A threonine on an exposed strand sat at the heart of this site on large ribosomal subunit protein bL21, offering its backbone to an antibody Fv, with hydrophobic side chains beside it and charges farther out. All structures and changes in binding described here came from computation, not experiment.

Target sequence: MFAIIKTSGRQLKVEKDQTIFVEKIDKNEGETITFTDILFINGKIGTPYVENASVTGIIEKQGKAKKIVVYRHNPKSTHKRKLGHRQLFTKVKITELKG

Starting Fv: VH: EVQLVESGGGLVQPGGSLRLSCAASGFEFRYFGMNWVRQAPGKGLEWVGEIRSKARKYTTHYAESVKGRFTISRDDSKNSLYLQMNSLKTEDTAVYYCARVLSIYYSSGIYPGGYDPWGQGTTVTVSS VL: DIVMTQTPLSLSVTPGQPASISCKSSQSLERSKGKYALNWVLQKPGQSPQRLIYEVSRRDSGVPDRFSGSGSGTDFTLKISRVEAEDVGVYYCMQSYKGYTFGQGTKLEIK

Backbone model:
Amino acid sequence: MFAIIKTSGRQLKVEKDQTIFVEKIDKNEGETITFTDILFINGKIGTPYVENASVTGIIEKQGKAKKIVVYRHNPKSTHKRKLGHRQLFTKVKITELKG
Amino acid sequence: EVQLVESGGGLVQPGGSLRLSCAASGFEFRYFGMNWVRQAPGKGLEWVGEIRSKARKYTTHYAESVKGRFTISRDDSKNSLYLQMNSLKTEDTAVYYCARVLSIYYSSGIYPGGYDPWGQGTTVTVSS
Amino acid sequence: DIVMTQTPLSLSVTPGQPASISCKSSQSLERSKGKYALNWVLQKPGQSPQRLIYEVSRRDSGVPDRFSGSGSGTDFTLKISRVEAEDVGVYYCMQSYKGYTFGQGTKLEIK
């Protein structure tokens, strides 16, 4: 059984015991989390979300991805600025799917 | 399947003591907060207390009616929750349920979203 | 403590007819804009309680769509669009905003 969840504007396929990486959730390692924005589960297609469905996980790690370079376009400037950026993430182990 | 099973209820005299157990299976017990809730005969549900997970340093909180007499503990290695009841009163006569707390994700944070599952309950009768 | 007040405390309904239960809290249950820490619990005769609805309107798995929750602030409602015999039991609202407090319960019977 798998589900497709929507979190932070992304769609993620999830299964029990799978580890996923999501945009940082400001909570401690070892805390639990239940996602309710479920696009698909167990053959049911949401409109946009499947009612009475949820996915539960455990926060395992908070971290930073490798540094990336982001160019910003400023329409009122003749000079583009270069920005360094590290994407913050939360490692979540999926433990339960309901739906 | 996610399951909670209470045990240890029975008949006890006022002033006595009793220890309830709640066995958890089918989920990673150590990561979840747990509660005790009771229901006196013919009455509604009454929160007894909570114990939080290791990530929340196992902190406990109790209803005023039981504070100082009841102690909640857990053993994560045995997937077990306990309620030690001392100085029991006739008013403590009830069915005692254990319940798992679920935390709901919002973009604004993570908050308690009620109990799921509940156990089947164990009966405590305090009478002469 | 947050006090939860349910009305009515008892309700007798002809099968197929709607039912409505009100729950009022002594203070706002708002965690963040539009998110309220209000839950509904059903206890069927001879059974342990079970979660019915959480976060005001989200049905738990296996709960029929004839159940719906609504409300905001301090005022919340559980509705059953067409009561069935299996819906008999006691319905409790419960706040999870500051600690945990239950309403008095509403006993639903079939007449």
């Amino acid at each position: 059984m798998f589900a497709i969840i929507k979190t932070s504007g992304r769609q993620l396929k999830v299964e029990k015991d799978q580890t996923i990486f999501v945009e940082k959730i400001d909570k401690n390692e070892g805390e639990t989390i239940t996602f309710t924005d479920i696009l698909f589960i167990n053959g049911k297609i949401g409109t946009p979300y499947v009612e009475n469905a949820s996915v539960t996980g455990i926060i395992e790690k908070q971290g930073k991805a490798k540094k990336i370079v982001v160019y910003r376009h400023n329409p009122k400037s003749t000079h583009k600025r270069k920005l360094g950026h590290r994407q913050l993430f939360t490692k979540v182990k999926i433990t339960e799917l309901k739906g | 399947e996610v399951q909670l099973v209470e045990s240890g209820g029975g008949l006890v005299q006022p002033g006595g003591s009793l220890r309830l157990s709640c066995a958890a299976s089918g989920f990673e017990f150590r990561y979840f907060g747990m509660n005790w809730v009771r229901q006196a005969p013919g009455k509604g549900l009454e929160w007894v207390g909570e114990i939080r997970s290791k990530a929340r340093k196992y902190t406990t909180h109790y209803a005023e009616s039981v504070k100082g007499r009841f102690t909640i503990s857990r053993d994560d290695s045995k997937n077990s929750l306990y309620l030690q009841m001392n100085s029991l009163k006739t008013e403590d006569t009830a069915v005692y349920y254990c319940a798992r707390v679920l935390s709901i994700y919002y973009s604004s944070g993570i908050y308690p979203g009620g109990y799921d599952p509940w156990g089947q309950g164990t009966t405590v009768t305090v009478s002469s | 403590d947050i006090v939860m007040t349910q009305t009515p405390l008892s309700l007798s309904v002809t099968p197929g007819q709607p039912a409505s239960i009100s729950c009022k809290s002594s203070q706002s249950l708002e965690r963040s804009k539009g998110k309220y820490a209000l839950n509904w619990v059903l206890q069927k005769p001879g059974q342990s309680p079970q979660r019915l609805i959480y976060e005001v309107s989200r049905r738990d798995s296996g709960v029929p769509d004839r159940f719906s929750g609504s409300g905001s602030g301090t005022d919340f409602t559980l509705k059953i669009s067409r009561v069935e015999a299996e819906d008999v039991g006691v319905y409790y609202c419960m706040q999870s905003y500051k600690g945990y407090t239950f309403g008095q319960g509403t006993k639903l019977e079939i007449k």

That threonine was target T34, with every chain numbered sequentially rather than by an antibody scheme. In CDR-H3, heavy-chain S103 and Y105 paired with its backbone while I104 rested against it. CDR-H1 covered target G30, T32, T56 and I58, and CDR-L2 reached target T36. Heavy-chain R100 and D116 formed salt bridges with target E96 and K98, respectively.

Heavy-chain R56K+Y105I was far inferior to the starting design by the score. R56, in CDR-H2, had formed a salt bridge with target E31 near the like charge of K27, and Y105 had lain against target I25, I33 and F35. The mutant could not be placed reliably. Lysine keeps the charge, whereas isoleucine may cover that hydrophobic patch less well than a ring, though this pair alone could not assign blame.

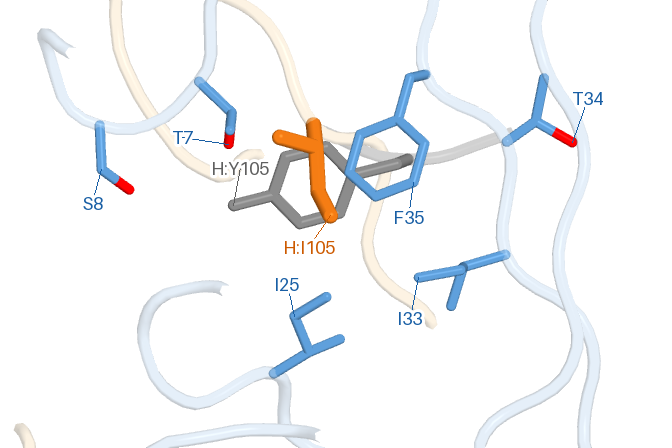
Heavy-chain Y105I, with the old side chain in gray, the new one in orange, and target residues including I25, I33 and F35 in blue. Dashes in these pictures mark polar contacts in a single prediction; only those that persist from model to model count as bonds in the text.

In CDR-H1, heavy-chain F27H+Y31L underperformed the start in silico. F27 had only grazed target E96, while Y31 had covered target G30 and I58. No dependable pose emerged. A flat ring may suit the surface over a glycine better than leucine does, or histidine may have unsettled the loop.

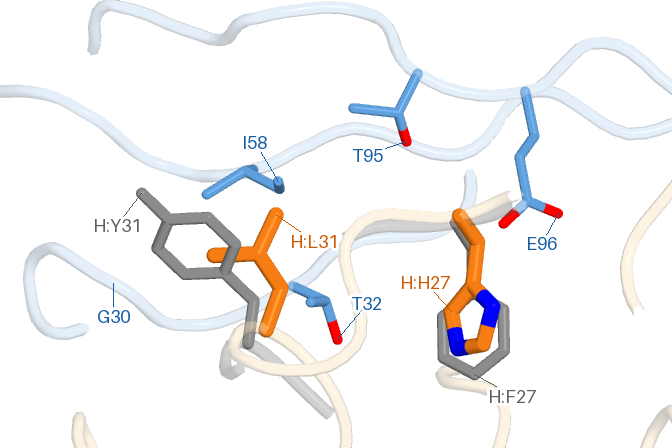
Heavy-chain F27H+Y31L, overlaid on the earlier pose, with target G30, I58 and E96.

Heavy-chain E28G+I104T was predicted to be harmful. E28, in CDR-H1, had touched target I58 and paired with K93, and I104 had leaned on target T34. The new arrangement was uncertain, but glycine removes the charge and loosens the backbone, while threonine offers less hydrophobic surface. Either could have mattered.

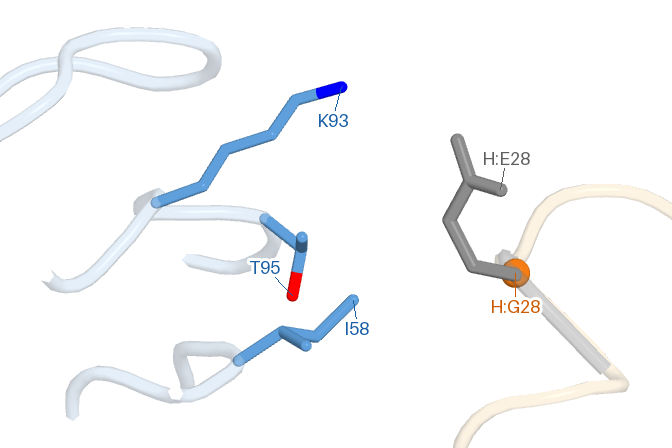
Heavy-chain E28G, superimposed on the earlier pose, near target I58, K93 and T95.

Heavy-chain S103Y + light-chain R59T came out about level with the start. Tyrosine kept the main-chain pairing with target T34 but lost serine's additional hydrogen bond. In CDR-L2, threonine gave up the salt bridge to target E51 and merely brushed E51 and N52. Both lost interactions seemed dispensable, unless opposing effects cancelled.

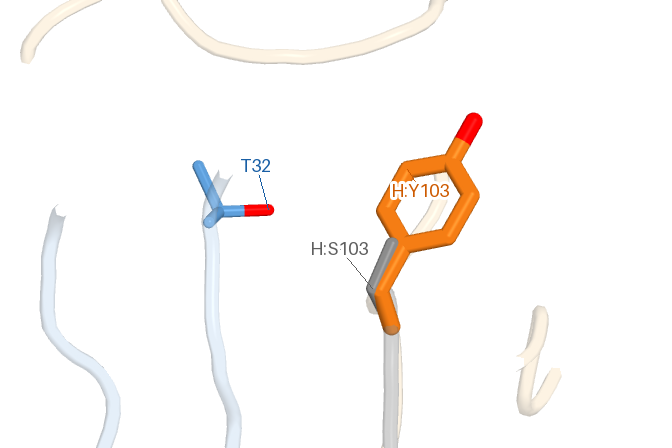
Heavy-chain S103Y beside target T32.

Light-chain R58N+D60T, both in CDR-L2, was inferior by the score. R58 had pressed against target T36 and hydrogen-bonded to it, whereas D60 had scarcely reached target N52 and K98. Asparagine may be too short to replace arginine, but without a trustworthy pose the mutations could not be disentangled.

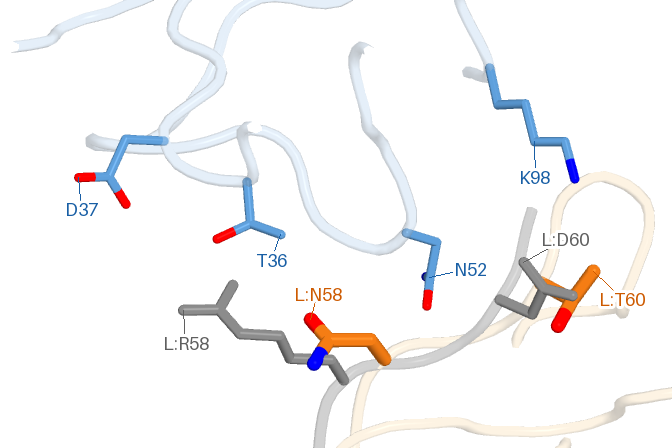
Light-chain R58N+D60T with target T36, D37, N52 and K98.

Heavy-chain R56K+S103D was predicted to be harmless, though no improvement. Lysine kept the salt bridge to target E31 and also lay against it, and aspartate preserved serine's hydrogen bonding to target T34. This tolerance of R56K made Y105I the likelier cause of the first design's large loss.

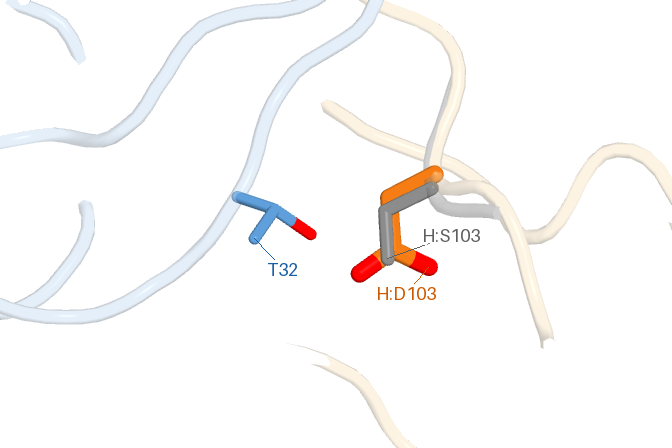
Heavy-chain S103D next to target T32.

With heavy-chain Y105H + light-chain R58Y, the Fv underperformed in silico. The original residues had engaged the target's I25, I33 and F35 patch and its T36, respectively, and their replacements could not be positioned with confidence. Histidine is smaller and more polar than tyrosine, plausibly a poor match for that patch, although losing the flexible, charged arginine may also have hurt.

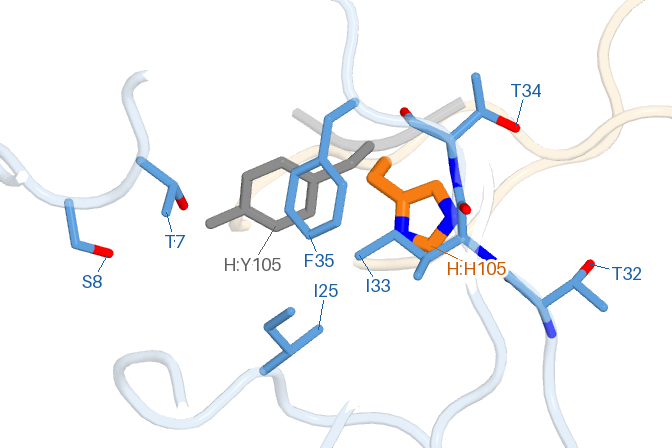
Heavy-chain Y105H, laid onto the earlier pose, with target I25, I33, T34 and F35.

Heavy-chain R56K + light-chain K33D was roughly neutral by the score. K56 again met target E31 through both packing and charge. Light-chain position 33, in CDR-L1, had no lasting target contact with either side chain, which probably explains why charge reversal was tolerated. A backbone hydrogen bond appeared from light-chain V63 to target N52, without evident benefit.

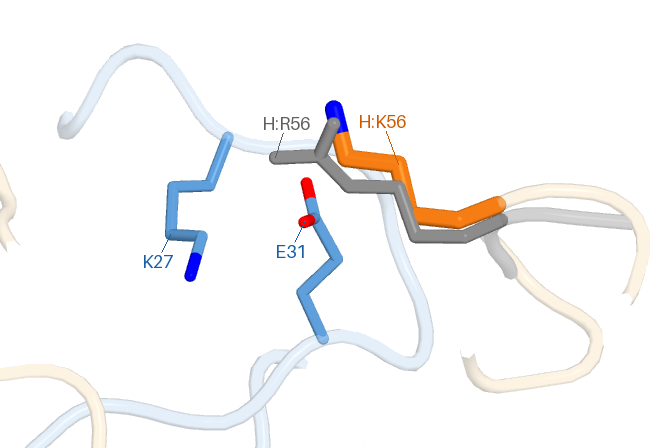
Heavy-chain R56K with target K27 and E31.

The prediction for heavy-chain F32M+Y105H was a harmful one. F32, in CDR-H1, had rested on target T32 and T56, and Y105 on the hydrophobic patch. The mutant's pose was unresolved. Every replacement of Y105 had now accompanied a loss, suggesting a need for tyrosine, though always alongside another mutation.

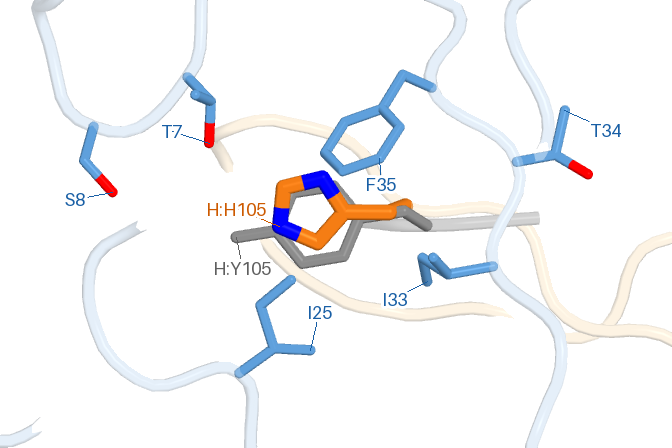
Heavy-chain Y105H near target I25, I33 and F35.

Heavy-chain Y31F + light-chain R59K performed much like the start in silico, leaving the start as the current lead. Phenylalanine still covered target G30 and I58, and lysine still paired with target E51. Set beside the leucine design, this suggested that heavy-chain position 31 used its ring more than its hydroxyl. The light-chain V63 bond to target N52 also reappeared.

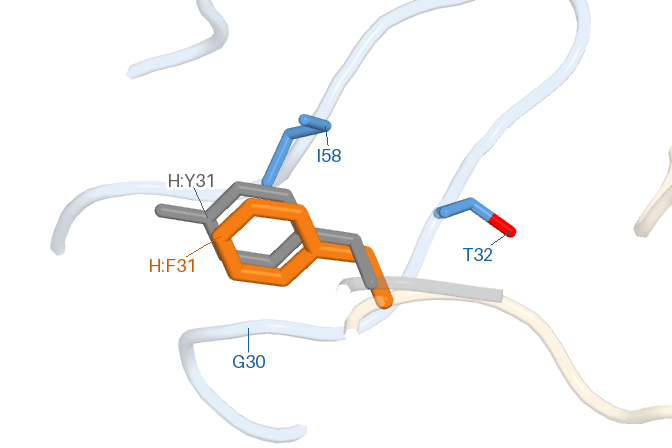
Heavy-chain Y31F with target G30, T32 and I58.

Heavy-chain S103Y+Y106H was superior by the score and became the current lead. Y103 retained only the main-chain pairing with target T34. Farther along CDR-H3, H106 lightly touched target T36, where tyrosine had made no steady contact. These small shifts did not explain the gain. S103Y had been neutral alongside light-chain R59T, so histidine may have helped, or R59T may have masked a benefit.

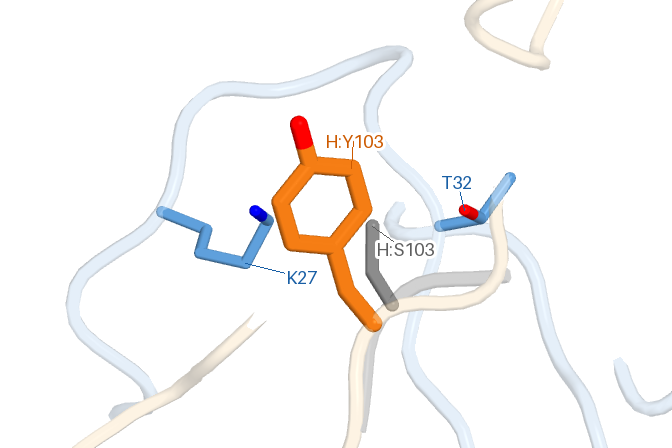
Heavy-chain S103Y with target K27 and T32.

Added to that lead, heavy-chain G33P + light-chain A37Y outperformed it by a wide margin in silico, and both were carried forward. Neither position, in CDR-H1 and CDR-L1 respectively, held a steady target contact before or after. Elsewhere, heavy-chain Y103 now settled against target K27, and heavy-chain R56 no longer sat near that lysine's like charge. The effect was probably indirect: proline restricts a backbone, and tyrosine could buttress neighbouring loops.

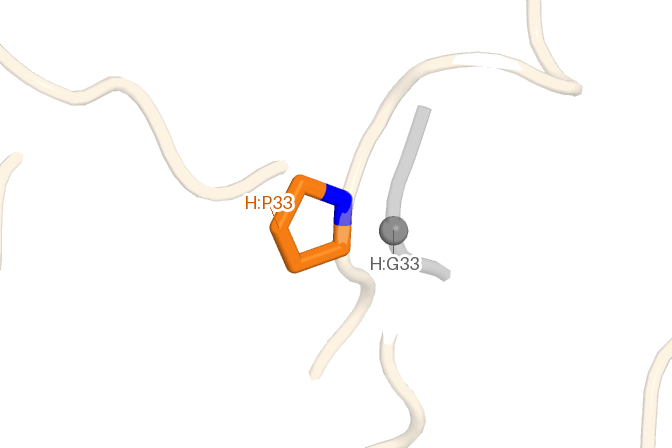
Heavy-chain G33P, with no target residue near enough to draw.

Heavy-chain L102P+I110L, within CDR-H3, was predicted to be very harmful to the current lead. L102 had only skimmed target T34, while I110 had nestled against target I25, K27 and I33. No reliable complex was obtained. Proline may have distorted the backbone just ahead of the paired segment, or leucine's different branching may have fitted the patch poorly.

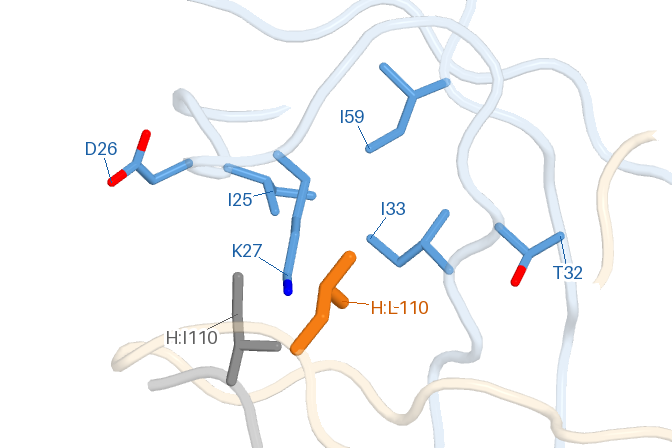
Heavy-chain I110L with target I25, D26, K27 and I33.

By the score, heavy-chain F32Q+D116N was far inferior to the current lead. It removed both the ring over target T32 and T56 and the CDR-H3 charge that paired with target K98, and the resulting pose was uncertain. Both designs replacing F32 had fared poorly, consistent with an aromatic preference. Neutralizing D116 may also have left the repulsion between target K98 and light-chain framework R51 less compensated.

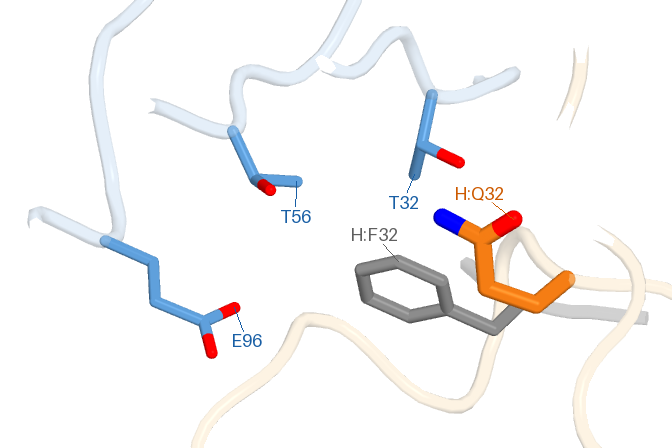
Heavy-chain F32Q, overlaid on the earlier pose, with target T32, T56 and E96.

Heavy-chain S107K + light-chain Y36S was predicted to be helpful and became the current lead. S107, in CDR-H3, had just reached target D37, yet lysine made no persistent contact, nor did either residue at position 36 of CDR-L1. Longer-range attraction to the target's acidic residues is conceivable, but the contacts left this gain unexplained.

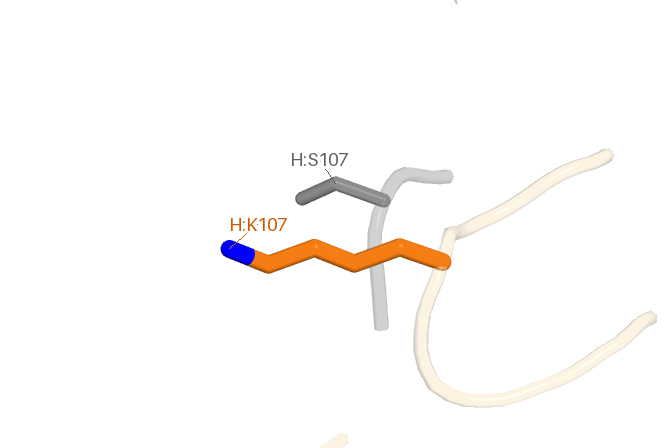
Heavy-chain S107K, with no target residue within drawing range.

That design was the best overall, far superior to the start by the score and with a confidently modelled interface. It carried heavy-chain G33P+S103Y+Y106H+S107K and light-chain Y36S+A37Y.

Final Fv: VH: EVQLVESGGGLVQPGGSLRLSCAASGFEFRYFPMNWVRQAPGKGLEWVGEIRSKARKYTTHYAESVKGRFTISRDDSKNSLYLQMNSLKTEDTAVYYCARVLYIYHKSGIYPGGYDPWGQGTTVTVSS VL: DIVMTQTPLSLSVTPGQPASISCKSSQSLERSKGKSYLNWVLQKPGQSPQRLIYEVSRRDSGVPDRFSGSGSGTDFTLKISRVEAEDVGVYYCMQSYKGYTFGQGTKLEIK

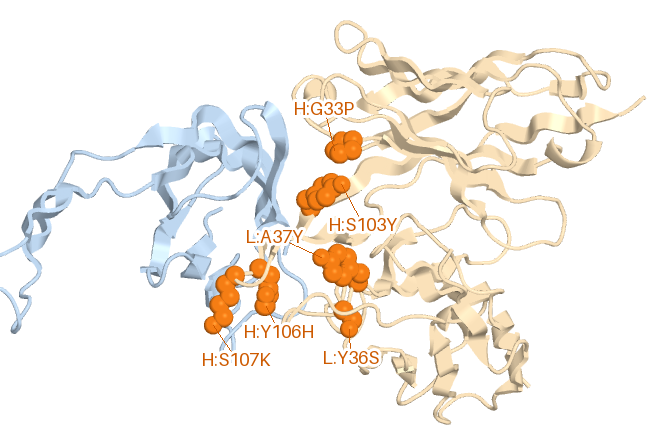
The final complex, with the target in pale blue, the Fv in pale orange and side chains that differ from the start as orange spheres.

Taken together, the predictions favored a CDR-H3 that paired with the backbone of target T34 through heavy-chain positions 103 and 105. Position 103 accepted serine, aspartate or tyrosine, whereas 105 appeared to need tyrosine over target I25, I33 and F35, supported by hydrophobic heavy-chain I104 and I110. They also favored aromatic rings at heavy-chain 31 and 32, and arginine at light-chain 58, which in the final model gripped target T36 and paired with D37. Around this core, charges were complementary: heavy-chain R52 and R100 met target E31 and E96, while heavy-chain D116 and light-chain D60 met target K98.

The predictions disfavored designs that shrank or polarized the packing residues, neutralized heavy-chain D116 or put proline at heavy-chain 102, although paired mutations left each individual assignment an inference. The predicted gains came from keeping the contact core and varying loop positions around it, most of which hardly touched the target.